Designing a minibinder against a cyanobacterial phosphatase

The target is a phosphatase from Cyanophyceae, the cyanobacteria, and the sequence used may represent one domain of it.

Target sequence: MTQIKDFLQISDSISTAGQPTTREFLAIKDSGHQTVINLALIDSPGALTDESQIVQALGLDYVHIPVQWEAPRPQDALRFFEVMNQHQDETIFIHCAANKRVAAFVFLYRVLCLGDDRALALAALHQIWEPNPVWQRFINAMLQEFYPRKAPSF

The site is mostly helical. The target's L78, F81, L112, C113 and F146 form a hydrophobic surface, bordered by polar and charged residues including Q75, R79, E82, Q88, D89 and E145. The binder has 66 residues and meets this site with two helices.

Starting binder: MKSMRQLERRARRIIRFIPFLIVQLARLRERGKAGSPEYTIALRILINSLRRLERTIREMEEVARQ

In silico complex, binder last:
């Protein structure tokens, strides 16, 4: 598992990485993962054209949420949060090409949906990368909507 | 079979997500996008989340009777 490109384990139930090889999906299954979420585009570096078939043949659920590298969208994050919540009692493996998109989306999920400490979640994101301006603006915009410290009173 | 603790954790995560969905729907409406694909997607996700919450609470009720 730790040899998978750009691997980072977030918790006992959430592992993240860059693009696995075909053989590495067997290791993902054997480690007890039940669902694979792919955020890469079909044409991302190292993408496997038959990845859905490989993963499903191993008996794993497969969810593909293609996220544009240059234009992440709030609806992509909403879909990701929905899928994470749907599978929250499972061990989940989440990947893209180099873990950068995943690290950003997992950071947002931890802060906005799980209520994890922002500094700890940010440290995990920064183990993978410091987001470029496009991704930093996206992250900041999502946090402005719903960060509990500044939530509006009703 | 899920424990009460697992069901409560599931419900809490869904409950945290719902206000975020409502805020996104309101923003899209304020921008004149209430008929847009983005609005429809967010609304579908909200409906599905509410259905999951209802099912979770019914499971909690069933566990509580045991």
């Amino acid at each position: 598992m730790t040899q998978i490109k750009d691997f980072l384990q977030i918790s006992d139930s959430i592992s993240t990485a860059g693009q696995p090889t075909t053989r590495e999906f067997l290791a993902i299954k054997d480690s007890g993962h039940q669902t694979v979420i792919n955020l890469a585009l079909i044409d991302s570096p190292g993408a496997l054209t038959d990845e859905s078939q490989i993963v499903q043949a191993l008996g794993l659920d497969y969810v593909h949420i293609p996220v544009q590298w240059e234009a992440p969208r709030p609806q992509d994050a909403l879909r990701f949060f929905e899928v994470m919540n749907q599978h929250q009692d499972e061990t989940i493996f989440i990947h893209c090409a180099a873990n950068k998109r995943v690290a950003a989306f997992v950071f947002l999920y931890r802060v906005l949906c799980l209520g994890d400490d922002r500094a700890l979640a940010l440290a995990a994101l920064h183990q993978i990368w410091e987001p470029n301006p496009v991704w930093q603006r996206f992250i900041n915009a999502m946090l402005q909507e719903f960060y509990p410290r500044k939530a509006p009173s009703f | 079979m899920k424990s009460m603790r697992q069901l409560e954790r599931r419900a809490r995560r869904i409950i945290r997500f719902i206000p975020f969905l409502i805020v996104q729907l309101a923003r899209l409406r304020e921008r004149g996008k209430a008929g847009s694909p983005e609005y429809t997607i967010a609304l579908r996700i909200l409906i599905n989340s509410l259905r999951r919450l209802e099912r979770t609470i019914r499971e909690m009720e069933e566990v509580a009777r045991q």

On its first helix, F17, F20 and L21 cover the hydrophobic surface, while R10 and R27 form salt bridges with the target's D89 and E145. On its second, E38, I45 and R52 lie along the target helix running from Q75 to Q86. All structures and changes in binding described here are computed, and none has been measured in the laboratory. Each mutant is built on the running best, initially the starting binder, and compared with it.

Carrying K2H, the binder is predicted to bind about as well as the running best. Its K2 sits in a loop and only grazes the target's D89, as does the histidine. So marginal a contact probably makes the positive charge dispensable. The edit is not kept.

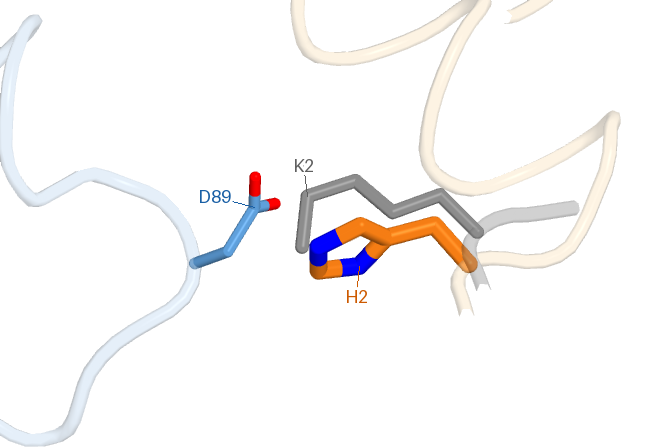
K2H beside the target's D89, with the old side chain in gray, the new one in orange and target residues in blue. Dashes in these pictures mark polar contacts in a single prediction; the description keeps to bonds found in a majority of the models.

When R16L is applied, binding should weaken. R16, on the first helix, rests against the target's C113, and with leucine the binder can no longer be placed reliably. C113 lies near the end of a helix, where exposed backbone carbonyls may suit a long hydrogen-bond donor better than a hydrocarbon. R16 stays.

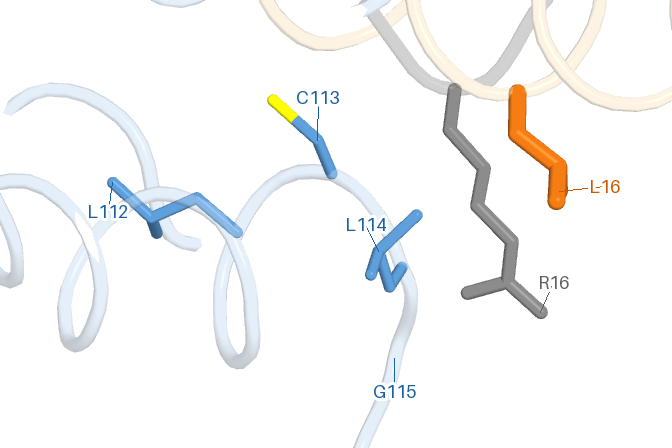
R16L near the target's L112, C113, L114 and G115.

Engineered into the running best, Q24R greatly tightens predicted binding. The glutamine, on the first helix, lies against the target's L78, whereas the arginine reaches P74. The binder's F20 meanwhile leaves the target's F81. A longer side chain may cover this edge of the site better, although the contacts hardly explain so large a gain. This mutant becomes the running best.

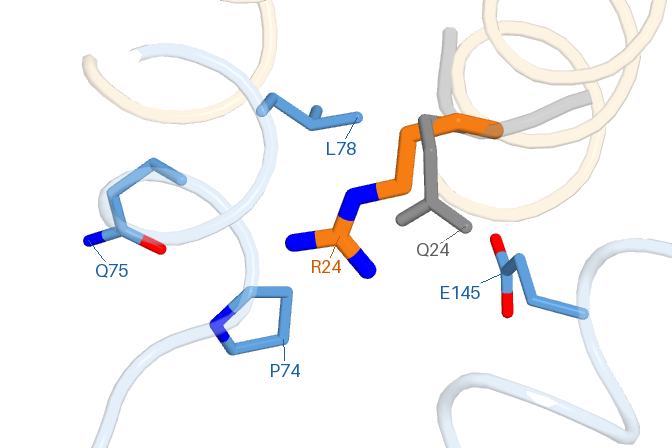
Q24R with the target's P74, Q75, L78 and E145.

With R27E, the binder is probably far weaker than the running best. R27 of the first helix forms a salt bridge with the target's E145, and the mutant has no dependable modelled position. Reversing the charge likely turns an attraction into a repulsion, and the edit is discarded.

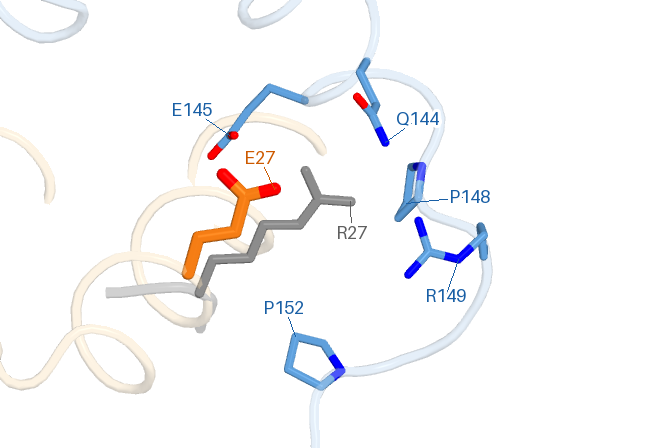
R27E, laid onto the earlier design's pose, near the target's Q144, E145 and R149.

When F17N is applied, binding is expected to weaken sharply. F17, on the first helix, sets its ring against the target's L78, F81 and E82, but with asparagine no convincing complex emerges. A small polar amide presumably cannot replace the hydrophobic surface that the ring buries. F17 is retained.

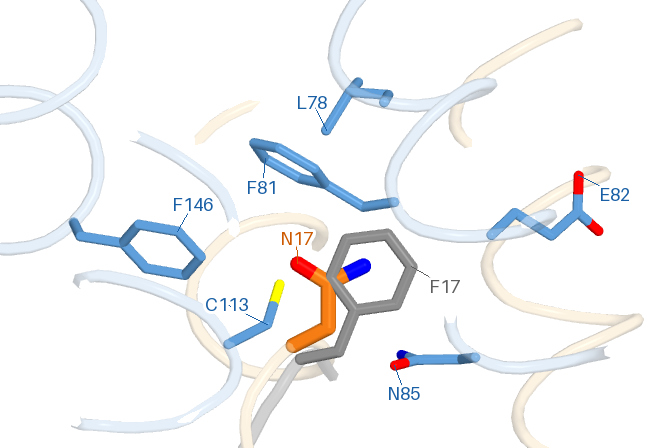
F17N, laid onto the earlier design's pose, facing the target's L78, F81 and E82.

Introduced into the running best, R52T leaves predicted binding about the same. R52, on the second helix, hydrogen-bonds to the backbone of the target's N85 and leans on Q86. The short threonine makes no lasting contact, while the binder's R24 picks up the target's L78. The lost hydrogen bond appears to be worth little, perhaps because water can replace it. The running best is unchanged.

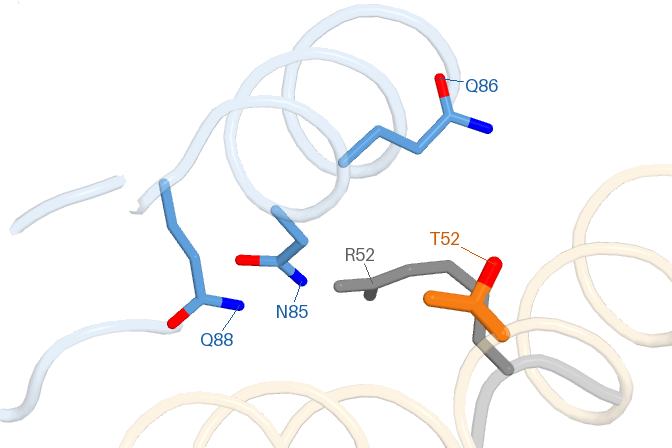
R52T beside the target's N85, Q86 and Q88.

Carrying I41K, the binder probably binds much as the running best does. I41 of the second helix touches the target's Q75. The lysine instead forms a salt bridge with E82, but also approaches the positive R79. The binder settles differently: its F17 gains the target's N85, for example, and its R16 loses a hydrogen bond to the L112 backbone. Gains and losses seem to cancel, and the edit is set aside.

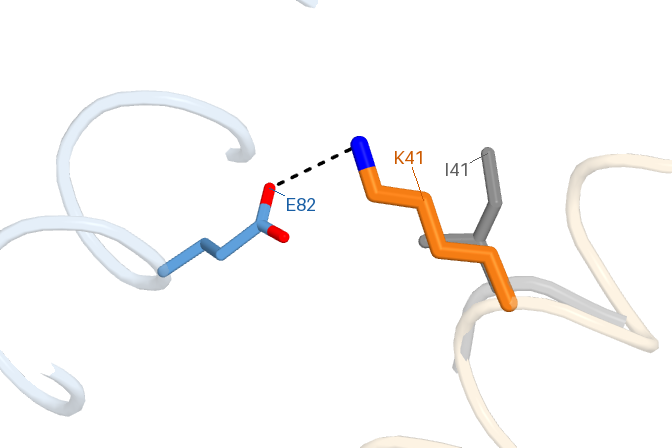
I41K and the target's E82, with the old binder laid onto the new pose.

When F17S is applied, the interaction should become much weaker. Serine removes the ring that meets the target's L78, F81 and E82, and the binder's placement becomes uncertain. As with asparagine, a small polar side chain seems unable to fill this central position, so phenylalanine remains.

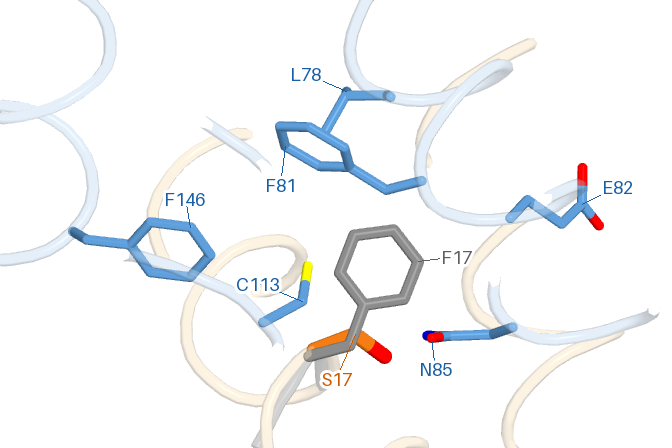
F17S, laid onto the earlier design's pose, facing the target's L78, F81 and E82.

Engineered in together, R10K and R27H greatly loosen predicted binding. These first-helix arginines pair with the target's D89 and E145 respectively, and the double mutant yields no trustworthy arrangement. Lysine keeps the charge with fewer hydrogen-bond donors, while histidine is shorter and mostly neutral. A loss of charge at position 27 would agree with R27E, but the two effects cannot be separated. Neither edit is kept.

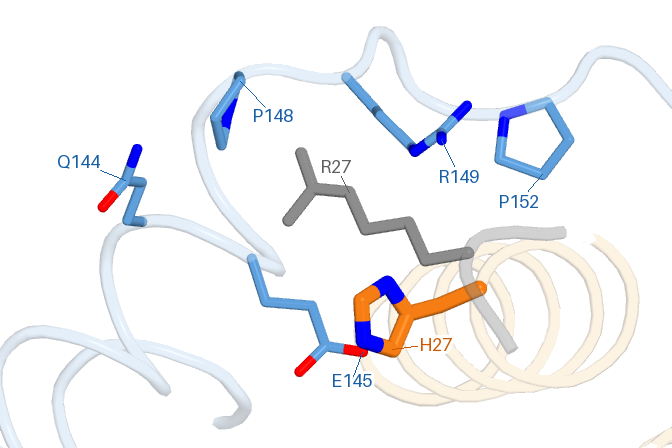
R27H near the target's Q144, E145 and R149.

Carrying F20I, the binder is predicted to be far stronger than the running best. F20 of the first helix spreads across the target's L78, M142, E145 and F146, whereas isoleucine sits against L112 and F146. The binder's V23 now reaches the target's F146, and its R24 gains L78 and a hydrogen bond to Q75. A more compact hydrophobic residue may let the helix seat better and bring its neighbours into contact. This mutant is the new running best.

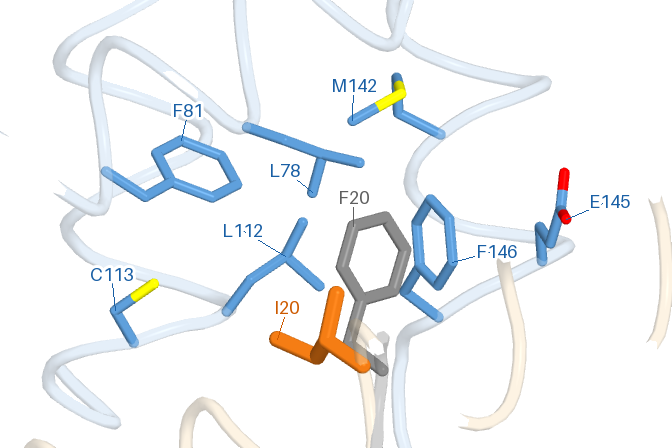
F20I among the target's L78, L112, M142, E145 and F146.

When R9K is applied, predicted binding persists essentially unchanged. Arginine and lysine at this first-helix position both merely brush the target's Q88. A conservative exchange on the fringe of the interface probably has little to disturb, and it is not carried forward.

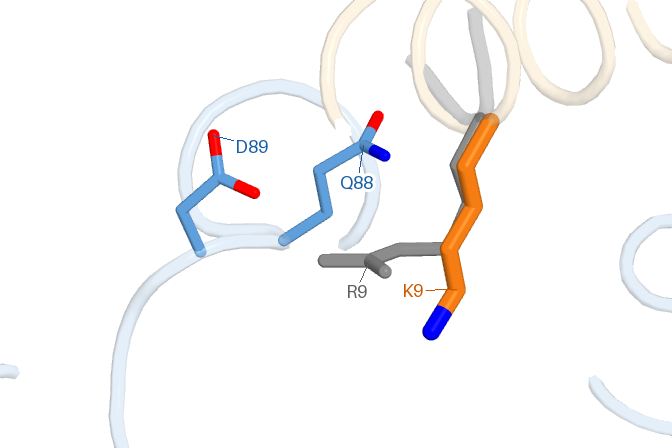
R9K near the target's Q88 and D89.

Placed in the running best, R24E loosens modelled binding. Glutamate keeps the arginine's contacts with the target's L78 and F146, but loses P74 and the hydrogen bond to Q75. Elsewhere, the binder's R52 trades its bond to the target's N85 for a salt bridge with E82. Since glutamine also fares worse than arginine, position 24 seems to reward reach, and perhaps positive charge. R24 stays.

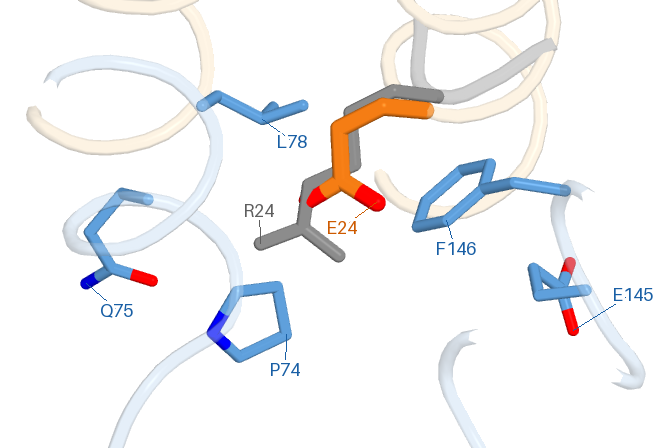
R24E with the target's P74, Q75, L78, E145 and F146.

With I20W, the binder is probably much weaker than the running best. Tryptophan retains isoleucine's contacts with the target's L112 and F146 and adds L78, M142 and E145. However, the binder's R13, F17 and V23 lose the target's Q88, E82 and F146 respectively. Like phenylalanine, the bulky ring may prop the helix away from the surface, touching more itself at its neighbours' expense. I20 is retained.

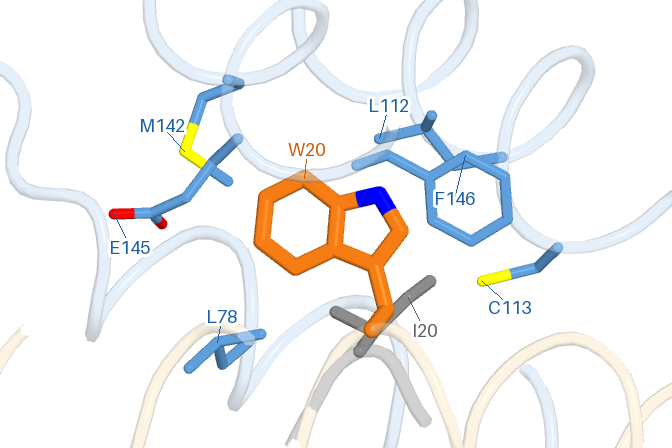
I20W among the target's L78, L112, M142, E145 and F146.

When I41T and N48R are applied together, binding should strengthen. Both lie on the second helix. Threonine reduces the contact with the target's Q75 to a graze, while arginine replaces the asparagine's hydrogen bond to the target's E82 with a salt bridge, despite lying near the positive R79. That bridge is a plausible contributor, but neither edit is tested alone, and a similar bridge brings no net gain in I41K. Both edits enter the running best.

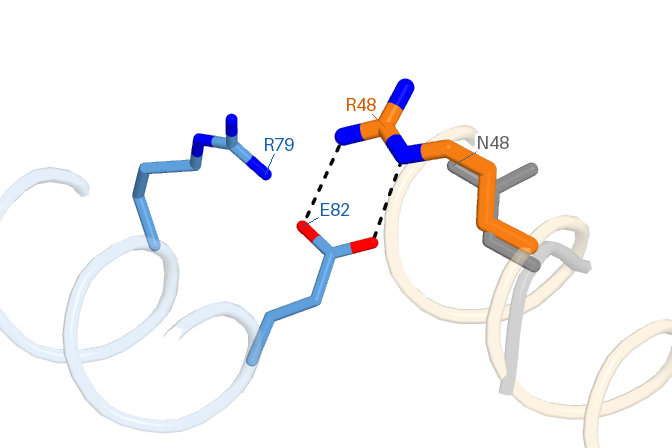
N48R beside the target's R79 and E82.

Engineered in as a pair, R10H and E38L greatly loosen predicted binding. Histidine still touches the target's Q88 and D89, but offers D89 a hydrogen bond in place of a salt bridge. On the second helix, leucine lies against the target's P74 and Q75, where glutamate only skimmed Q75. Despite new polar contacts along the first helix, the binder's F17 loses the target's L78, V23 loses F146, and R24 loses its bond to Q75. This mutant alone cannot apportion the cost, and both edits are dropped.

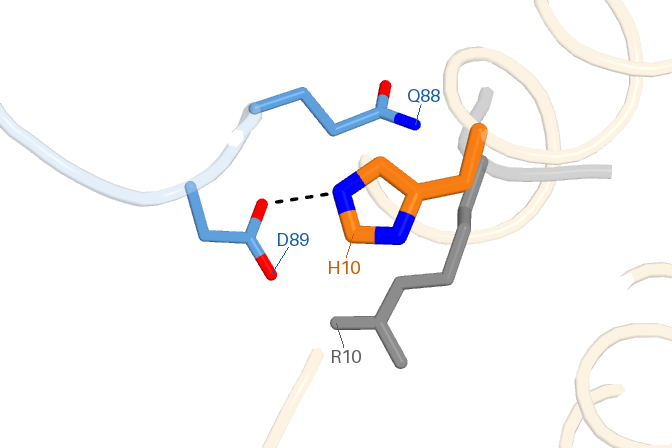
R10H beside the target's Q88 and D89.

Carrying R31E and R52F, the binder is expected to be no different in strength from the running best. Position 31, on the first helix, stays essentially clear of the target with either charge. Phenylalanine at 52 keeps the contact with the target's Q86 but forfeits the bond to N85, and the binder's R24 loses its bond to the target's Q75. As with R52T, position 52 appears tolerant. Neither edit is adopted.

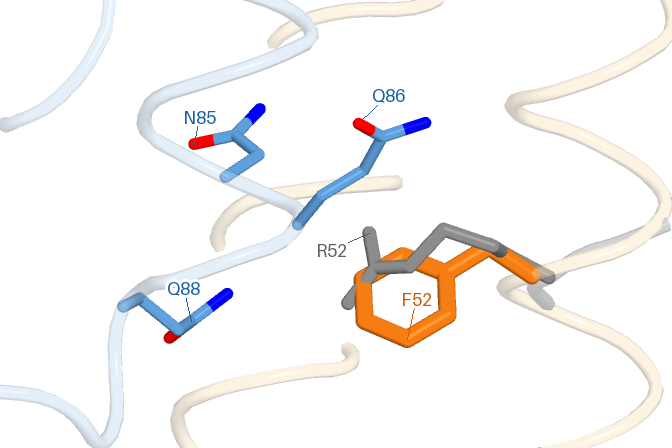
R52F beside the target's N85, Q86 and Q88.

When E38L is applied alone, binding should weaken. Leucine again turns a faint contact with the target's Q75 into fuller contact with P74 and Q75. The binder's R24 loses the target's P74, and its F17 and V23 again lose L78 and F146, so the leucine may crowd R24 and unsettle the first helix. The decline is smaller than with R10H included, suggesting that the histidine carries its own cost. E38 stays.

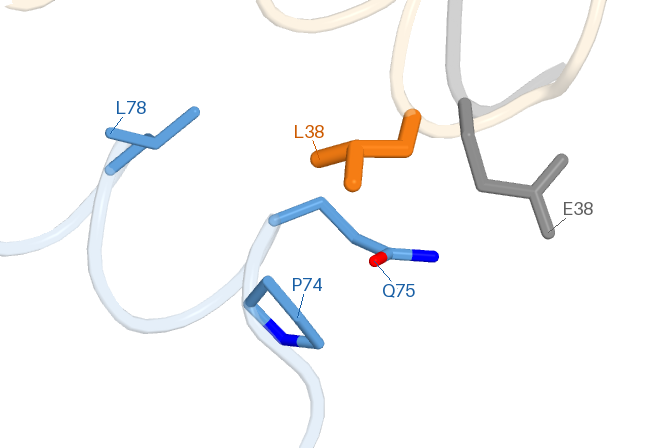
E38L with the target's P74, Q75 and L78.

The best design overall carries F20I, Q24R, I41T and N48R. Its interface is modelled with confidence, and it is predicted to bind far better than the starting binder.

Final binder: MKSMRQLERRARRIIRFIPILIVRLARLRERGKAGSPEYTTALRILIRSLRRLERTIREMEEVARQ

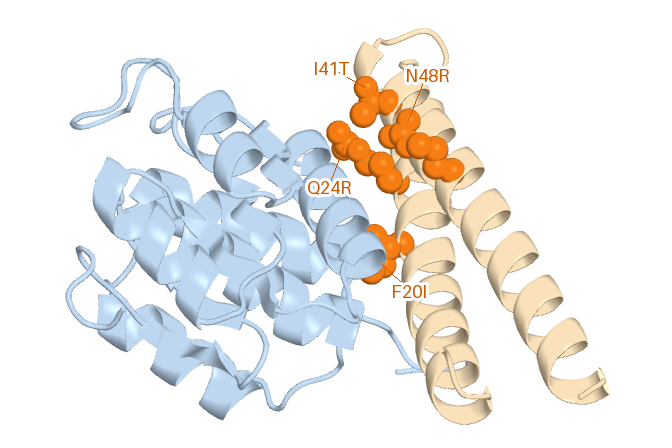
The final complex, with the target in pale blue, the binder in pale orange and side chains that differ from the start as orange spheres.

The predictions favor a binder whose first helix carries a well-fitted hydrophobic centre. Position 17 suits a large nonpolar side chain such as phenylalanine against the target's L78 and F81, while position 20 suits the compact isoleucine against L112 and F146. The binder's L21, V23 and I45 extend this surface, though none is varied here.

Around that centre, the predictions favor arginines: at 24 to span the target's P74, Q75, L78 and F146, at 16 beside the C113 backbone, at 27 next to E145 and, less directly shown, at 10 opposite D89. On the second helix, arginine at 48 facing the target's E82 is favored together with threonine at 41. Binder positions 2, 9, 31 and 52 appear to tolerate the substitutions tried. The choices to avoid are small polar residues at 17, aromatic rings at 20, acidic residues at 24 or 27, and leucine at 16 or 38. On this target, an edit that adds contacts of its own can still lower predicted binding, apparently by disturbing those of its neighbours.